# Stepwise changes to a nanobody against a response regulator receiver protein

The target was a response regulator receiver protein from Sediminispirochaeta, possibly one domain of a larger protein.

Target sequence: MLKVFFVDDDTSILNSFRRLLQYYRKQFDFSFFNNGNDAVASDIVPDVLITDAMMPGLSGMDLISLLKERIPGLITIILSGEVGASFPDELGIDYFLEKPCDVEDIIDILEKYEA

Starting nanobody: QVQLQESGGGLVQAGGSLRLSCAASERSISNFSMGWFRQGPGKEREFAAAIRAIRDSTYYADSVKGRFTISRDNDKNTVYLQMNSLKPDDTAVYYCAATRQISVSSLYSPSNYKYWGQGTQVTVSS

The site centred on a target strand carrying Tyr95, Phe96, Leu97 and Glu98. A neighbouring helix presented Asp105, Asp108, Ile109, Glu111 and Lys112, and Phe87 and Asp89 formed another edge, so acidic side chains bordered a hydrophobic patch. The binder's CDR3 lay along the strand, CDR2 met the helix, and CDR1 touched both.

Numbering is sequential along each chain and follows no antibody scheme. All structures and binding effects described here were predicted by computation, and none was measured.

## Ser103Asp and Lys114Tyr

Together, the CDR3 changes Ser103Asp and Lys114Tyr were expected to reduce affinity, so the starting design stayed. Asp103 kept serine's hydrogen bond to the target's Glu98 backbone but brought negative charge close to Glu98 and Asp105, and binder Ser106 lost its bond to Glu98. Tyr114 rested against target Phe96, giving up lysine's salt bridge to Asp89 and hydrogen bond to the Phe87 backbone. Either the repulsion or the lost bonds could explain the result.

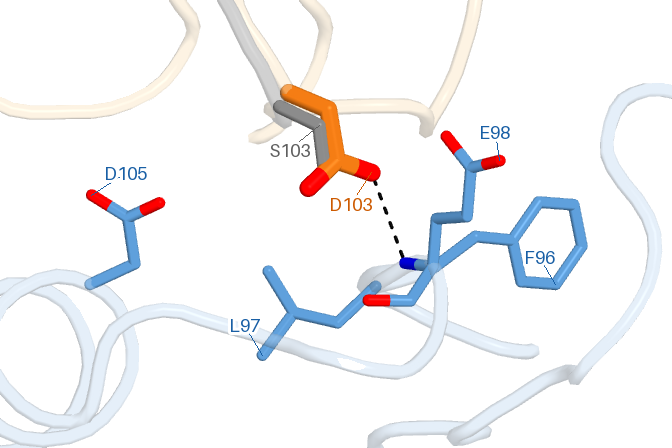
Ser103Asp is shown with the old side chain in gray, the new one in orange, and target Phe96, Leu97, Glu98 and Asp105 in blue. Here and below, any dashes link polar atoms that lie close in one sampled model; only those that persist from model to model count as bonds in the text.

## Ser30Tyr and Ser103His

The mutant carrying Ser30Tyr in CDR1 and Ser103His in CDR3 was expected to reduce affinity sharply and was dropped. The serines had hydrogen bonded to target Lys112 and Glu98, respectively, with Ser30 using its backbone. The mutant could not be placed reliably on the target. Bulky rings may not fit these close approaches, though neither change was tested alone.

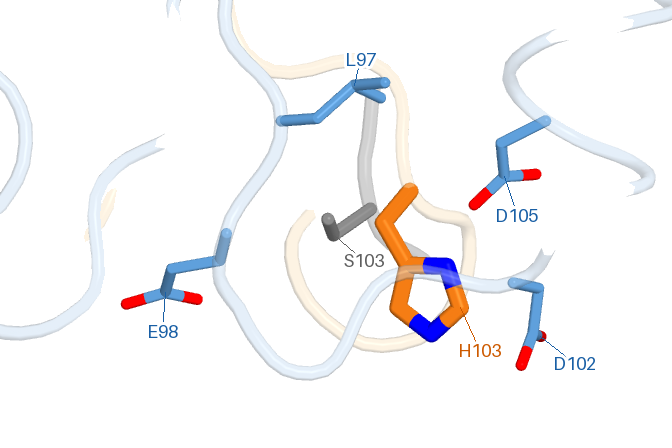
Ser103His is shown with target Leu97, Glu98, Asp102 and Asp105.

## Arg100Lys

On its own, Arg100Lys in CDR3 was expected to enhance affinity, and this mutant became the best design so far. Like arginine, lysine hydrogen bonded to the target's Ile93 backbone, lay against Asp94 and Phe96, and paired backbone to backbone with Phe96. It also packed against Ile93, while binder Ser105 gained a hydrogen bond to target Glu98. The smaller charged tip may have let the loop settle more comfortably along the strand.

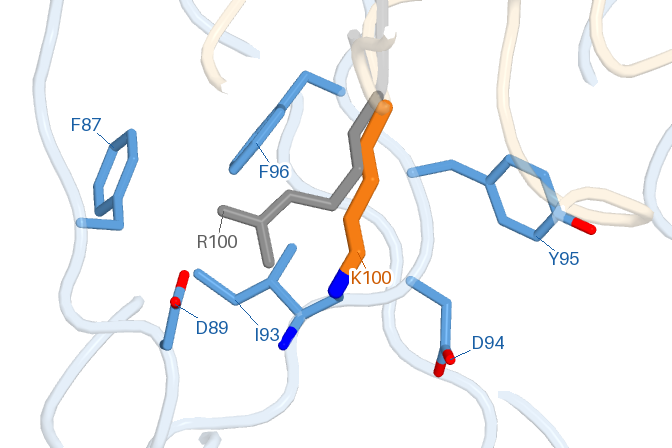
Arg100Lys is shown with target Phe87, Asp89 and Ile93 through Phe96.

## Arg55Gln and Ser105Thr

Combining Arg55Gln in CDR2 with Ser105Thr in CDR3 was expected to reduce affinity, and neither was kept. Arg55 had formed salt bridges with target Asp108 and Glu111, whereas neutral glutamine only packed against and hydrogen bonded to Asp108. Thr105 merely grazed target Glu98, losing serine's hydrogen bond. Binder Arg52 gained a salt bridge to Asp108, but Ala53 lost its backbone bond to target Lys112. Removing a positive charge from beside the acidic helix plausibly contributed.

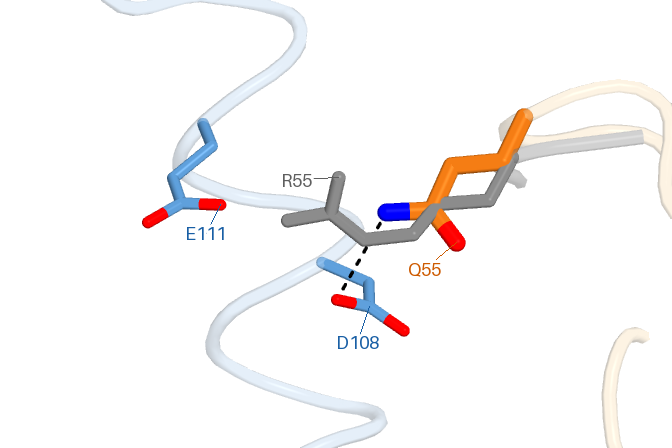
Arg55Gln is shown with target Asp108 and Glu111.

## Ser103Asp and Tyr115Arg

Lower affinity was predicted for Ser103Asp with Tyr115Arg, both in CDR3, leaving the best design so far unchanged. Asp103 again sat near the like charge of target Glu98, and binder Ser105 lost its bond to that residue. Arg115 replaced tyrosine's hydrogen bond to target Asp89 with a salt bridge, but neighbouring Lys114 lost its links to both Asp89 and Phe87. The new salt bridge thus seemed to displace an existing one.

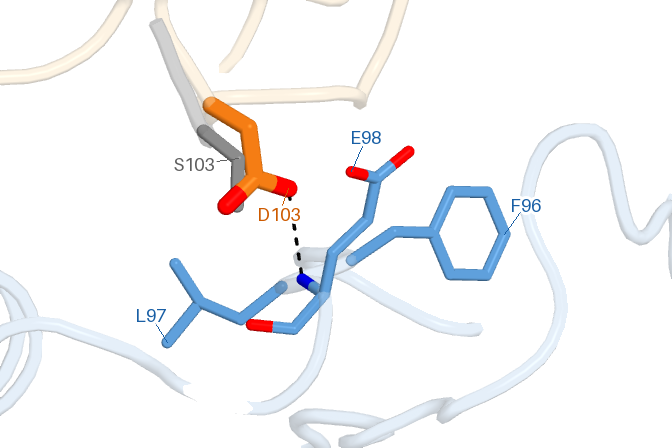
Ser103Asp is shown with target Phe96, Leu97 and Glu98.

## Ser106Pro and Lys114Arg

Ser106Pro and Lys114Arg in CDR3 were expected to leave affinity about the same and were not carried forward. Proline touched target Glu98 but could not donate serine's hydrogen bond, and binder Ser105 also lost its bond there. Arg114 preserved lysine's links to target Phe87 and Asp89 and added a hydrogen bond to Ser86. The gains and losses may have cancelled, or each may have mattered little.

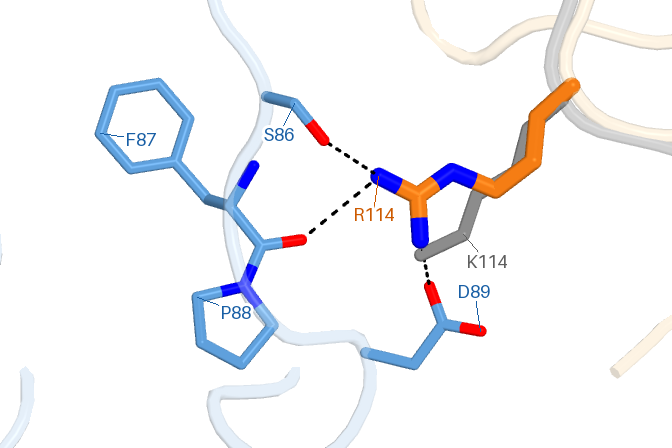
Lys114Arg is shown with target Ser86, Phe87, Pro88 and Asp89.

## Asn31Leu

The single CDR1 change Asn31Leu was expected to reduce affinity greatly, so asparagine stayed. In the best design so far, Asn31 lay against target Tyr95 and hydrogen bonded to Tyr95 and Lys112. No dependable model of the complex emerged with leucine. Because leucine is similar in size but its side chain cannot hydrogen bond, the polar amide was probably important.

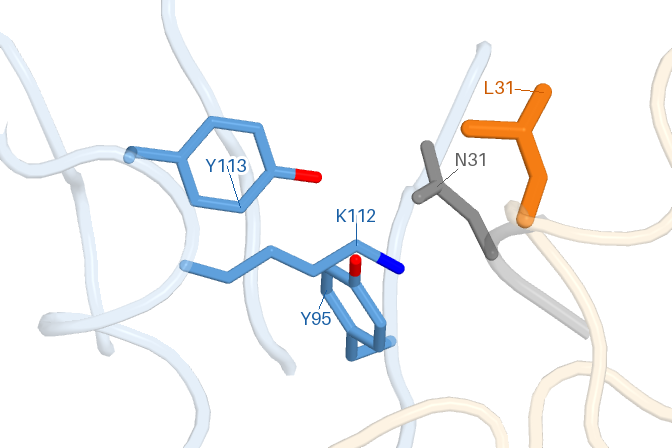
Asn31Leu is shown with target Tyr95, Lys112 and Tyr113.

## Asn31Gly and Arg55Glu

A large loss of affinity was expected from Asn31Gly in CDR1 with Arg55Glu in CDR2, and the pair was discarded. The binder's position was too uncertain to assign contacts. Glycine removed the amide that had bonded to target Tyr95 and Lys112, while glutamate reversed a charge that had paired with target Asp108 and Glu111. Either could have been damaging.

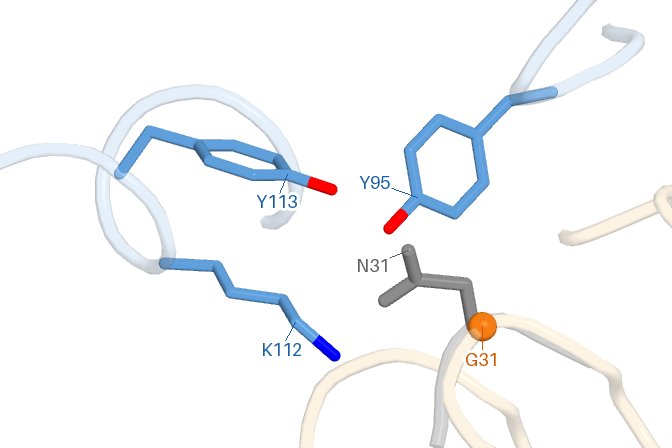
Asn31Gly is shown with target Tyr95, Lys112 and Tyr113.

## Ile54Ser and Tyr115Thr

Ile54Ser in CDR2 and Tyr115Thr in CDR3 were jointly expected to reduce affinity severely and were set aside. Ile54 had rested on target Asp108 and Ile109, and Tyr115 had hydrogen bonded to target Asp89. The mutant gave no trustworthy binding arrangement. Serine presumably offered too little nonpolar surface to the helix, and threonine's hydroxyl may have fallen short of Asp89.

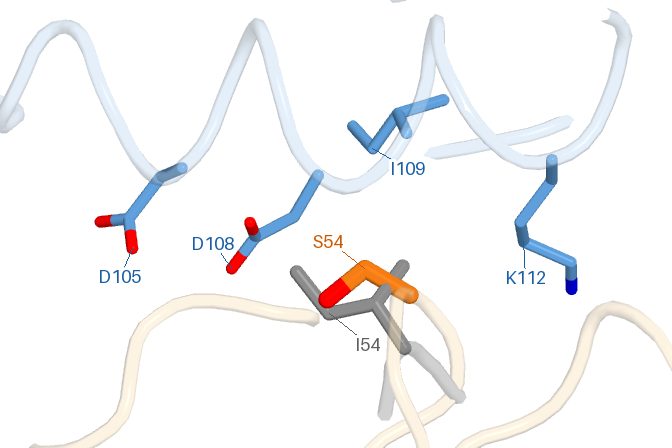
Ile54Ser is shown with target Asp105, Asp108, Ile109 and Lys112.

## Arg55Trp and Ser105Tyr

With Arg55Trp in CDR2 and Ser105Tyr in CDR3, affinity was expected to fall, so neither was adopted. Tryptophan spread across target Asp108, Glu111 and Lys112 and hydrogen bonded to the Asp108 backbone, but arginine's salt bridges were gone. Tyr105 lost the bond to target Glu98 and found no stable partner.

Elsewhere, binder Arg52 gained a salt bridge to target Asp108 and Ile54 reached target Tyr95, while binder Ser30 and Ala53 lost their backbone bonds to Lys112. The added contacts apparently did not repay the polar ones lost.

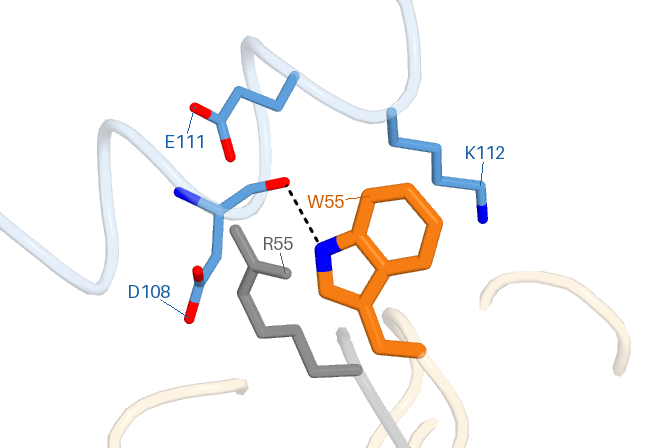
Arg55Trp is shown with target Asp108, Glu111 and Lys112.

## Arg55Trp and Tyr115Leu

Pairing Arg55Trp with Tyr115Leu in CDR3 was expected to reduce affinity steeply, and the best design so far still carried only Arg100Lys. The complex could not be modelled with confidence. The changes removed the charge that had paired with target Asp108 and Glu111 and the hydroxyl that had bonded to Asp89. The larger drop than in the previous tryptophan mutant suggested a role for Tyr115, without isolating it.

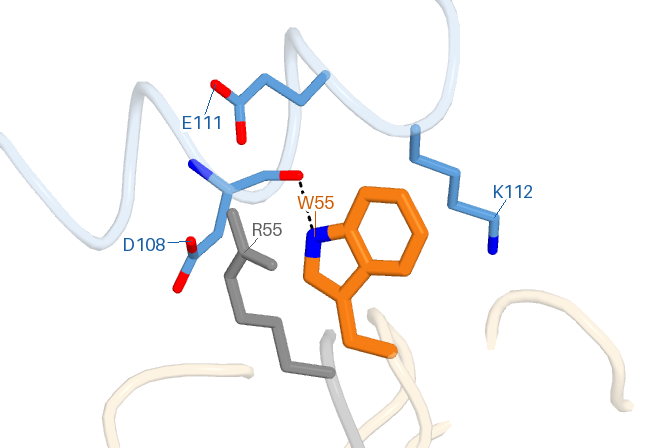
Arg55Trp is shown beside target Asp108, Glu111 and Lys112.

## Ile54Val and Ile102Val

Ile54Val in CDR2 and Ile102Val in CDR3 were together expected to enhance affinity, and both were carried forward. Each valine, one carbon smaller than isoleucine, kept the same partners. Val54 touched target Asp108 and Ile109, while Val102 sat against target Tyr95, Leu97 and Ile109 and retained the backbone pairing with Phe96.

Binder Arg52 gained a salt bridge to target Asp108 and Lys114 touched target Ala85, although Lys100 stopped packing against target Ile93. The smaller side chains may have allowed a closer fit, but the contacts did not clearly explain the gain.

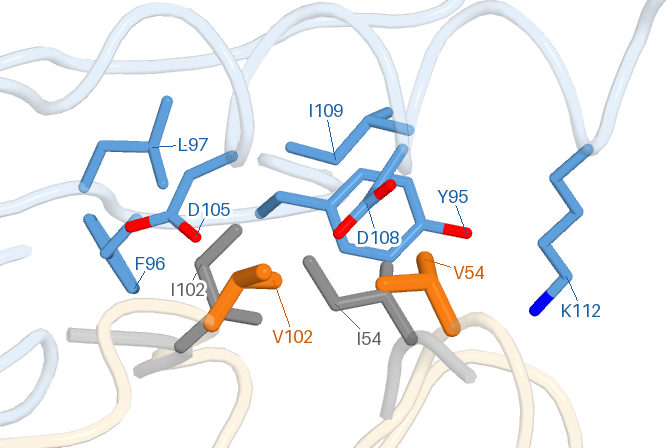
Ile54Val and Ile102Val are shown with target residues including Tyr95, Leu97, Asp108 and Ile109.

## Gln101Tyr and Ser106Ala

Higher affinity was expected from Gln101Tyr with Ser106Ala in CDR3, making this mutant the best design so far. Gln101 had touched only target Phe96. Tyrosine extended across Phe96, Leu97 and Glu98 and hydrogen bonded to the target's Glu82 backbone. Ala106 stayed against Glu98 without serine's hydrogen bond, and binder Lys114 lost its contact with Ala85. Broader coverage of the strand by the ring was a plausible cause, though the two changes were not separated.

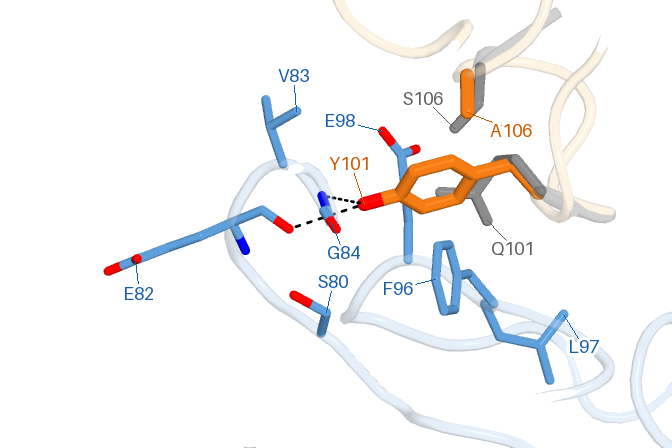
Gln101Tyr and Ser106Ala are shown with target residues including Glu82, Phe96, Leu97 and Glu98.

## Arg55Lys and Ser109Arg

The mutant with Arg55Lys in CDR2 and Ser109Arg in CDR3 was expected to enhance affinity and was retained. Lys55 kept the salt bridge to target Glu111 and still touched Asp108, though without a salt bridge there. Binder Arg52 now packed against Asp108 too. Binder Ser109 had made no lasting contact, whereas Arg109 formed a salt bridge with target Glu98. The benefit may have come from reaching this acid while preserving positive charge at the helix.

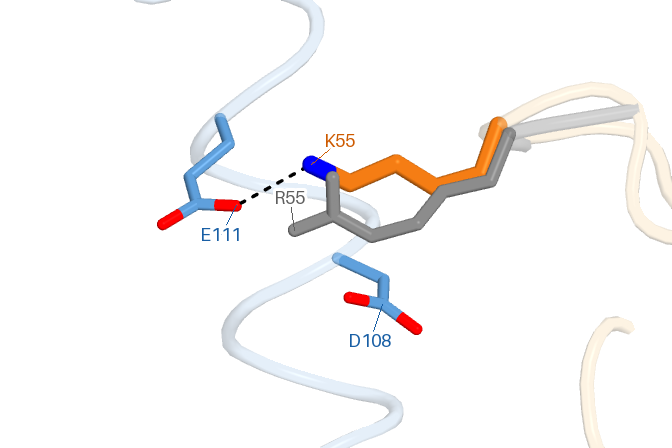
Arg55Lys is shown with target Asp108 and Glu111.

## Tyr101Asn and Tyr115Phe

Tyr101Asn and Tyr115Phe in CDR3 were expected to reduce affinity, so both tyrosines stayed. Asn101 touched target Phe96 and hydrogen bonded to Glu98 but lacked the ring's packing against Leu97 and Glu98, and binder Ser105 lost its bond to Glu98. Without a hydroxyl, Phe115 only brushed target Asp89. Both the reduced coverage and the missing hydrogen bonds could have contributed.

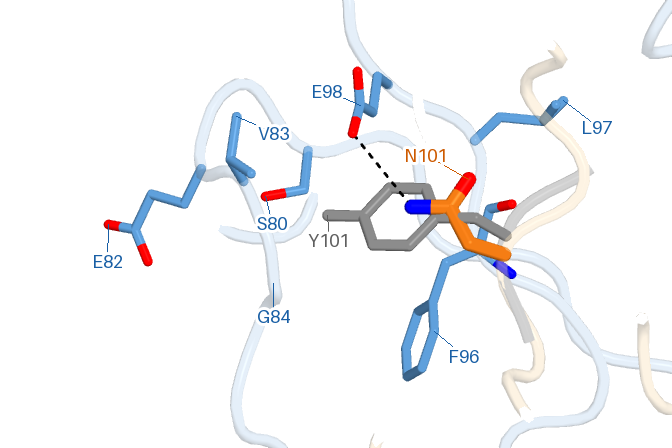
Tyr101Asn is shown with target residues including Glu82, Phe96, Leu97 and Glu98.

## The resulting design

The overall best design carried Ile54Val, Arg55Lys, Arg100Lys, Gln101Tyr, Ile102Val, Ser106Ala and Ser109Arg. Together these were expected to enhance affinity greatly over the start, and the interface was predicted with confidence. Tyr101 still covered the target strand, although its bond to Glu82 did not persist.

Final sequence: QVQLQESGGGLVQAGGSLRLSCAASERSISNFSMGWFRQGPGKEREFAAAIRAVKDSTYYADSVKGRFTISRDNDKNTVYLQMNSLKPDDTAVYYCAATKYVSVSALYRPSNYKYWGQGTQVTVSS

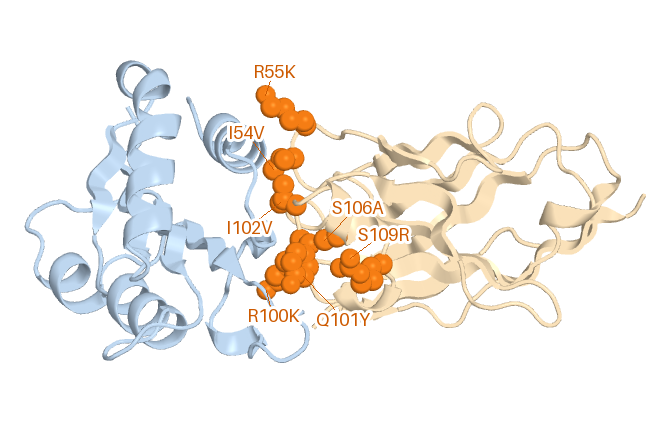
The whole final complex is shown with the target in pale blue, the binder in pale orange, and side chains that differ from the start as orange spheres.

## What this target wants from a binder

Along the target strand, the predictions favored a CDR3 that paired its backbone with Phe96, with lysine at binder position 100 and tyrosine at 101. Compact hydrophobic side chains at 54 and 102 suited the surface around target Ile109. In CDR1, they favored the amide of Asn31 facing target Tyr95 and Lys112.

At the acidic border, they favored positive charges and hydrogen bond donors: binder Arg52 for target Asp105 and Asp108, lysine or arginine at 55 for Glu111, Arg109 for Glu98, and a positive residue at 114 with Tyr115 for Asp89. Small residues at binder positions 103, 105 and 106 fitted around Glu98.

The predictions disfavored acidic side chains at binder positions 55 and 103, loss of the charge at 55, replacement of Asn31 or Tyr115, serine at 54, and bulky rings at 30, 103 or 105. Only Arg100Lys and Asn31Leu were tested alone, so the other preferences were inferred from paired changes and modelled contacts.